# Swapping residues in a nanobody against a MoaF-like protein

The target was a bacterial MoaF-like domain-containing protein: MFKYNGKAIVVDYENGYLFQIDYLSDSELKFTSLKERTDGGPMTETETYFYKELADDIFFVNWVEEAGVVVSQILDFNKMEVDTFMTWDQEAARGGRGHLVNHGVIRFPE

The starting nanobody, numbered sequentially like the target: QVQLQESGGGSVQPGGSLTLSCAASGYTYNILYMGWFRQAPGKENEGVAAISNIRDYTTYADSVKGRFTISRDNAKDTVYLRMNSLKPEDTAIYYCASTEKLLGLSLDYDYWGQGTQVTVSS

A model of the two together, with the target as the first chain:
Amino acid sequence: MFKYNGKAIVVDYENGYLFQIDYLSDSELKFTSLKERTDGGPMTETETYFYKELADDIFFVNWVEEAGVVVSQILDFNKMEVDTFMTWDQEAARGGRGHLVNHGVIRFPE
Amino acid sequence: QVQLQESGGGSVQPGGSLTLSCAASGYTYNILYMGWFRQAPGKENEGVAAISNIRDYTTYADSVKGRFTISRDNAKDTVYLRMNSLKPEDTAIYYCASTEKLLGLSLDYDYWGQGTQVTVSS
């Protein structure tokens, strides 16, 4: 069972993305943007997520969004930091894939 | 780390068209936006158009909507600004810029080109 099932976090990225993530079950999460999306993405979406605990309180969390964006996160609750790799279909990019690497901090809401 | 080279500026009559190009080179891996900005004589710099790396999502200043189109060619790391129905008030130095931040048309972009002159006069 995911340690944070039934909890929420806020991920505050250095590049300006700001999301709340609600862990609804051991396999479903909902992200909600806490800022206007100037990248055309949805304000909120429910995802099926896949996780592995890599070390004590460090998780590798992955999901595929409805539009085909793949998100992979390392959540380090010891440091309260997140590192994220995103990828999406992008014709003419290497391998037909766009990507974004992003670092941020984790906090608990409220 | 990111170098930006504008081209395509010039002089046209009112109602004319121009297309600007901006080629990005160097460390381009985490660019989130590329955009066009302009500075008219005696005026402050303003955002014209921006395009996000994800989804090619476009944002335009109200003053250029319906007349200007930003687009991107990922094979060449190049963005374009197609400018139609040009007016004398579009006369400015146009700057290409890129950023790793979620900025849209905000002026706080990280990297800037040297600019290209667009002159619209009868």

All structures and binding effects described here were computed, not measured.

## Around the target's N15 and Q90

The first step, N53→G/L102→F, was predicted to destabilize the complex severely. In the starting nanobody, which served as the template, N53 of CDR2 hydrogen-bonded to the target's Q90. L102 of CDR3 paired its backbone with the target's N15 and lay against G16 and Y17. The variant could not be placed reliably, so neither swap could be singled out.

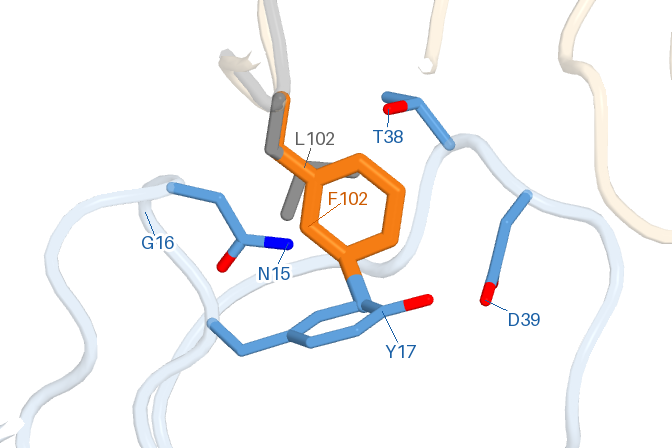
L102→F near the target's N15, G16 and Y17, with the old side chain in gray, the new one in orange and target residues in blue. Each close-up shows one of several predicted models, with close polar atoms joined by dashes; the discussion ignores those that don't recur across predictions.

L32→I/K101→S was expected to reduce affinity. Both positions only grazed the target, before and after: 32 in CDR1 near its L100, and 101 in CDR3 near its N15. CDR2 picked up contacts, but the binder's Y29 and N30 lost hydrogen bonds to the target's H99 and V101, suggesting an indirect cost in CDR1. The template stayed.

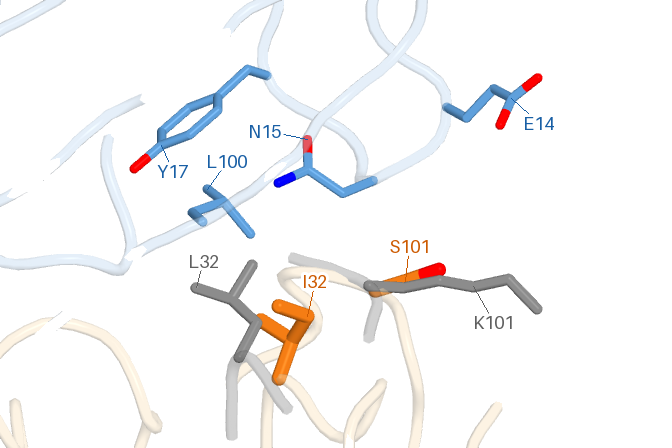
L32→I/K101→S beside the target's E14, N15, Y17 and L100.

## Along the target's T38–G41 loop

With Y33→G/Y57→V, the nanobody was predicted to bind more weakly. Y33 of CDR1 had packed against and hydrogen-bonded to the target's T38, whereas glycine made no lasting contact. Y57 of CDR2 had covered the target's T38, D39 and G40, but valine reached only D39. Shrinking both side chains probably left this loop too bare.

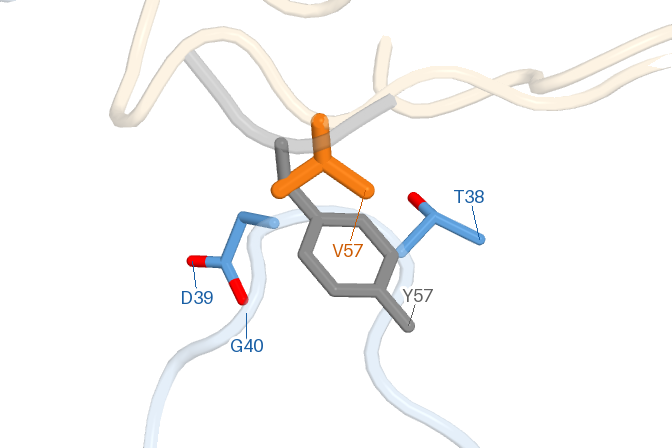
Y57→V next to the target's T38, D39 and G40.

A large drop in affinity was expected from N53→K/R55→F, both in CDR2. Lysine rested on the target's W88 instead of hydrogen-bonding to Q90. R55 had sat near the like-charged R37 of the target, but had also formed a salt bridge and a hydrogen bond with D39. Phenylalanine could only pack, against D39, G41 and V69, which apparently did not repay the lost polar contacts.

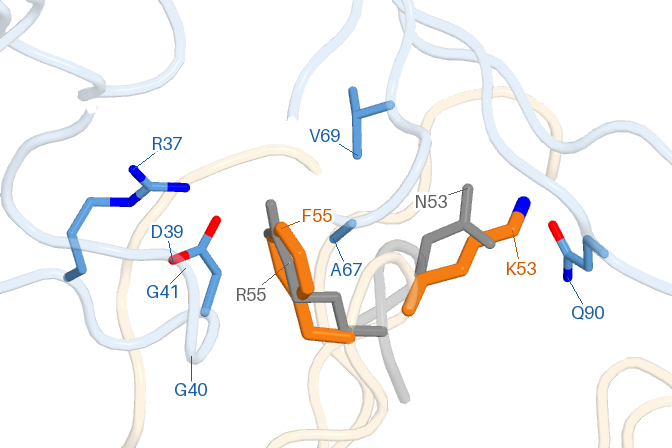
N53→K/R55→F among the target's R37, D39, G41, V69 and Q90.

Y33→E/I54→F left predicted affinity about the same. Glutamate kept a hydrogen bond to the target's T38 but gave up the ring's packing. In CDR2, phenylalanine extended the contacts of I54 with the target's D39 and W88 to the hydrophobic V69 and M86, while Y29 and N30 again lost hydrogen bonds. Gains and losses may have cancelled, and the template was unchanged.

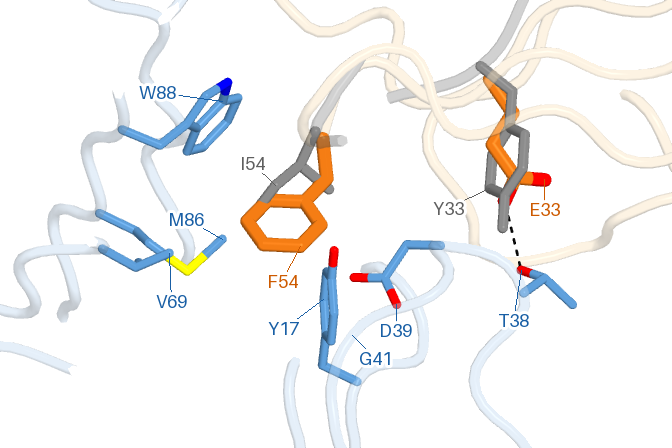
Y33→E/I54→F with the target's T38, D39, V69, M86 and W88.

The next step, Y33→I/E100→T, was predicted to stabilize the complex. Isoleucine merely brushed the target's T38, and position 100 in CDR3 stayed at the fringe of N15. The gains came elsewhere: the binder's L102 now packed against T38, L103 hydrogen-bonded to it through its backbone, and N30 met the target's L100. Removing the tyrosine may have let CDR3 approach, although the two swaps were not tested separately. This became the template.

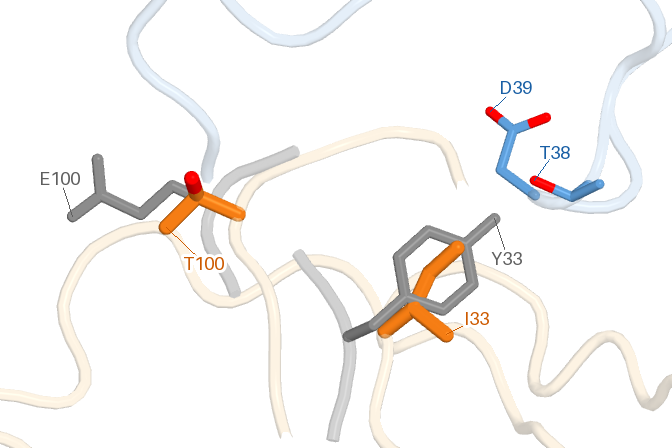
Y33→I/E100→T near the target's T38 and D39.

On that template, L32→I alone was predicted to weaken binding sharply. Leucine had only skimmed the target's N15 and Y17, and isoleucine skimmed N15 and L100, which hardly explained the size of the effect. The binder's S52 and R55 lost contacts with the target's D39, however, and L102 left G16. Branching closer to the backbone may have disturbed how the loops sat together.

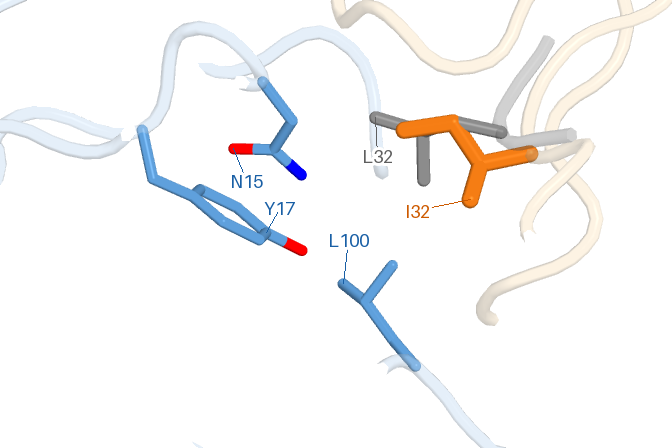
L32→I beside the target's N15, Y17 and L100.

## The flanks near the target's H99 and G40

Y29→N, in CDR1, was not expected to change affinity appreciably. The tyrosine had lain against the target's V101, and asparagine found no consistent partner. That packing evidently contributed little, and the swap was not adopted.

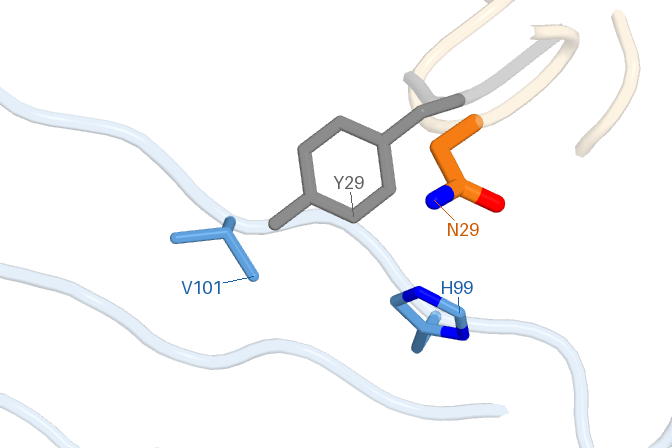
Y29→N by the target's H99 and V101.

Y57→K was likewise predicted to leave stability much as it was. Of the tyrosine's contacts with the target's T38, D39 and G40, lysine kept only G40. Meanwhile CDR1 rearranged: Y29 moved from the target's V101 to A93 and R94, Y27 hydrogen-bonded to H99, and N30 let go of L100 and V101. The exchange looked roughly even, and the template stayed.

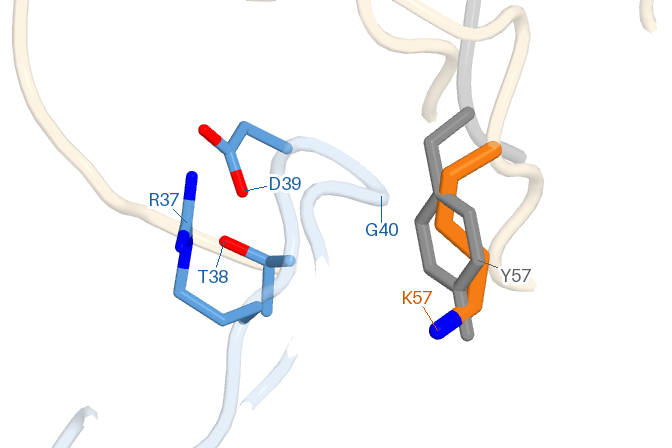
Y57→K alongside the target's R37, T38, D39 and G40.

For L32→F/Y57→L, the prediction was a strongly destabilized complex. A ring replaced the leucine near the target's N15 and Y17, and a leucine replaced the ring over T38–G40. No dependable binding arrangement emerged, so contacts could not explain the result. Since position 57 had tolerated lysine and position 32 had not tolerated isoleucine, 32 was the likelier cause.

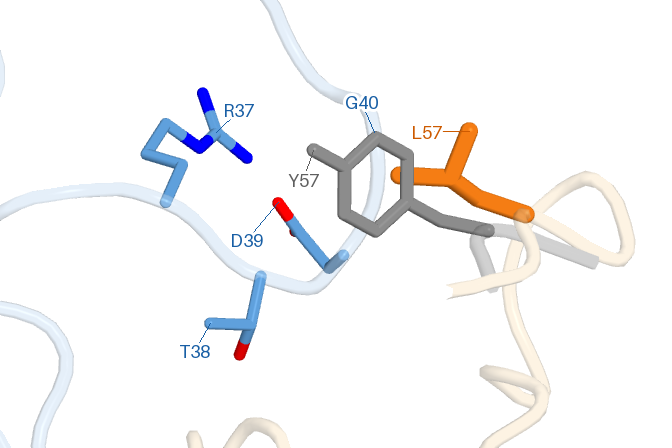
Y57→L at the target's R37–G40 stretch.

Combined, Y29→N/Y57→K was expected to enhance affinity. Where tyrosine had packed on the target's V101, N29 settled against A93 and R94, hydrogen-bonded to the backbones of R94 and R97, and paired its own backbone with H99. K57 touched the target's T38 and G40, and the binder's Y27 and T28 engaged H99 and Q90, though N30 and N53 lost hydrogen bonds.

Neither swap had helped alone. Plausibly, lysine favored the CDR1 shift seen with Y57→K, bringing position 29 to exposed backbone groups that a small amide could satisfy. Both were carried into the new template.

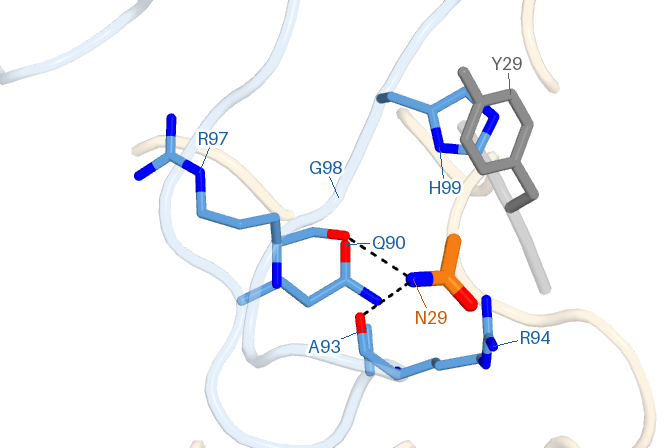
Y29→N near the target's A93, R94, R97 and H99, with the old binder laid onto the new pose.

## Between the target's N15 and D39

K101→Q made no clear difference to predicted affinity. The CDR3 lysine had packed against the target's N15, which glutamine scarcely reached, and the binder's L32 and K57 slipped off Y17 and T38. The positive charge seemed dispensable, but the template kept it.

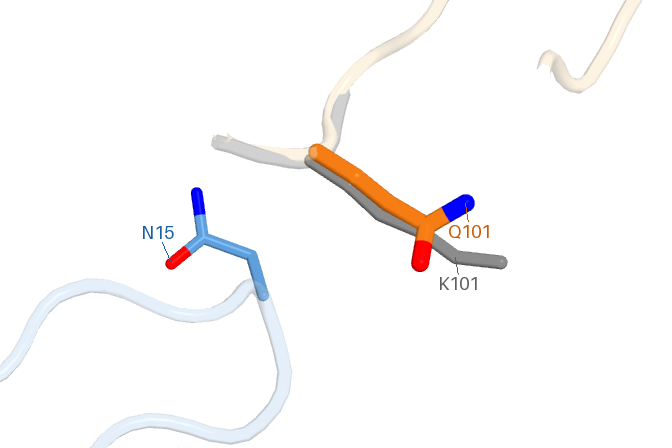
K101→Q next to the target's N15.

After S52→G, in CDR2, the nanobody was predicted to bind more tightly. Serine had packed against the target's D39 and hydrogen-bonded to its backbone, while glycine hardly touched the loop. Its neighbor N53, however, now paired backbone to backbone with D39. The binder's I33 also reached D39 and L32 reached the target's L100, though L32 left Y17 and L102 left T38. Removing the side chain probably let the two main chains close in. This design became the template.

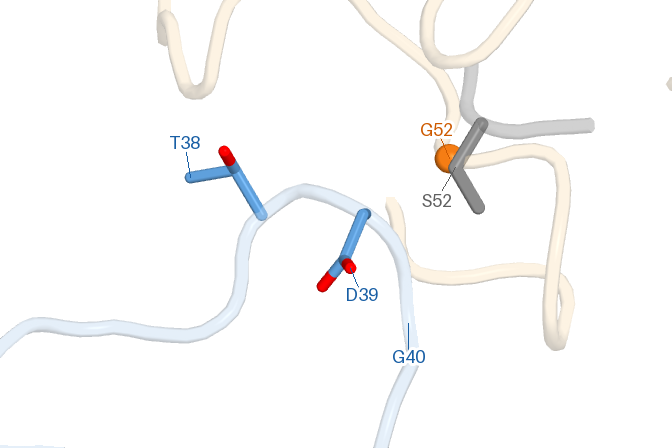
S52→G facing the target's T38, D39 and G40.

N29→F/L32→F was expected to cut affinity steeply. N29 had hydrogen-bonded to the target's R94, R97 and H99, and L32 by now packed against D39, W88 and L100. Neither phenylalanine held a steady contact, and the binder's Y27, T28 and N53 lost interactions too. The rings were probably too bulky for this arrangement, and one at 29 could not replace the amide's hydrogen bonds.

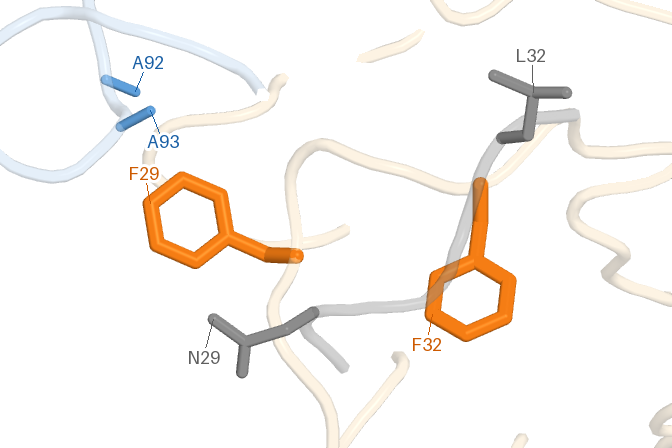
N29→F/L32→F near the target's A92 and A93, with the old binder laid onto the new pose.

Much weaker binding was predicted for N53→P/L102→G. Proline packed against the target's D39 and W88 but, having neither a backbone NH nor a side-chain amide, made neither of asparagine's hydrogen bonds to D39 and Q90. Glycine kept the backbone pairing with the target's N15 but lost leucine's packing against G16, Y17, K35, R37 and D39. Either loss could have been costly.

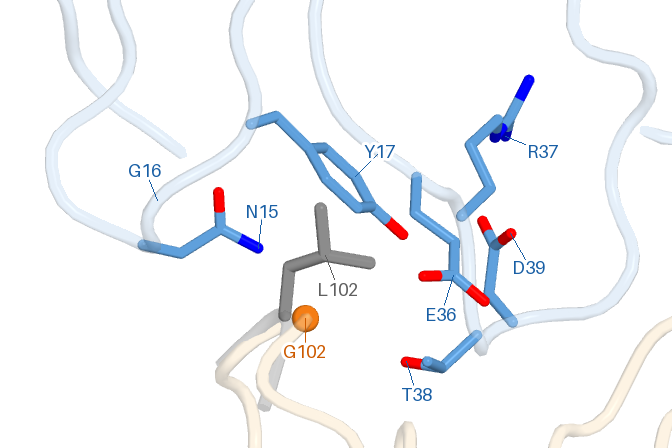
L102→G among the target's N15, G16, Y17, R37 and D39.

I33→V/G52→I was predicted to destabilize the complex greatly. Valine lost isoleucine's hold on the target's T38 and D39, and I52, like the glycine before it, made only glancing contact there. The whole nanobody shifted, and its Y27, T28 and N29 lost contacts with H99, Q90 and A93. Bulk at 52 may have prevented a close approach, though the valine's share was unknown.

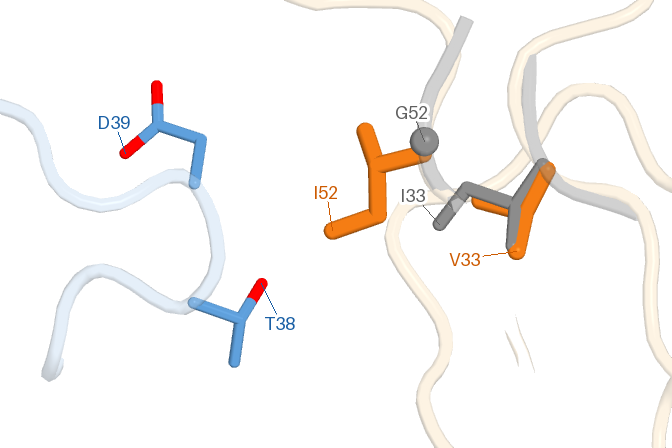
I33→V/G52→I by the target's T38 and D39, with the old binder laid onto the new pose.

## The interface as a whole

The best design carried Y29→N/Y33→I/S52→G/Y57→K/E100→T. It had a confidently modelled interface and was predicted to bind far more tightly than the starting nanobody.

Its sequence: QVQLQESGGGSVQPGGSLTLSCAASGYTNNILIMGWFRQAPGKENEGVAAIGNIRDKTTYADSVKGRFTISRDNAKDTVYLRMNSLKPEDTAIYYCASTTKLLGLSLDYDYWGQGTQVTVSS

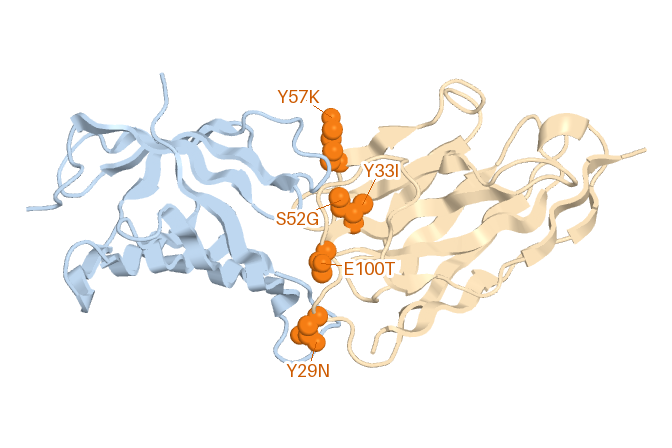
The whole final complex, with the target in pale blue, the binder in pale orange and side chains that differ from the start as orange spheres.

The predictions favored a close fit to the target's T38–G41 loop, with room for backbone hydrogen bonds. On the binder, that meant glycine at 52, letting N53 and I54 pair with the target's D39, and isoleucine at 33, which arrived together with threonine at 100. Asparagine at 53 also hydrogen-bonded to the target's Q90, while a hydrophobic side chain at 54 covered V69 and W88.

On the flanks, they favored asparagine at 29 together with lysine at 57. The amide bonded to the target's backbone at R94 and R97, and the lysine ended up in a salt bridge with E36. Leucine suited both 32, against the target's W88 and L100, and 102, against G16 and Y17. The binder's Y27 held the target's H99, T28 and the framework's D77 held Q90, and the CDR3 backbone bonded to N15 and T38.

The clearest thing to avoid was replacing L32, where even isoleucine alone was predicted to weaken binding greatly. Designs that replaced N53 or L102, put bulk at 52 or exchanged R55 for a ring also fared badly in the models, although each of those changes came paired with another swap.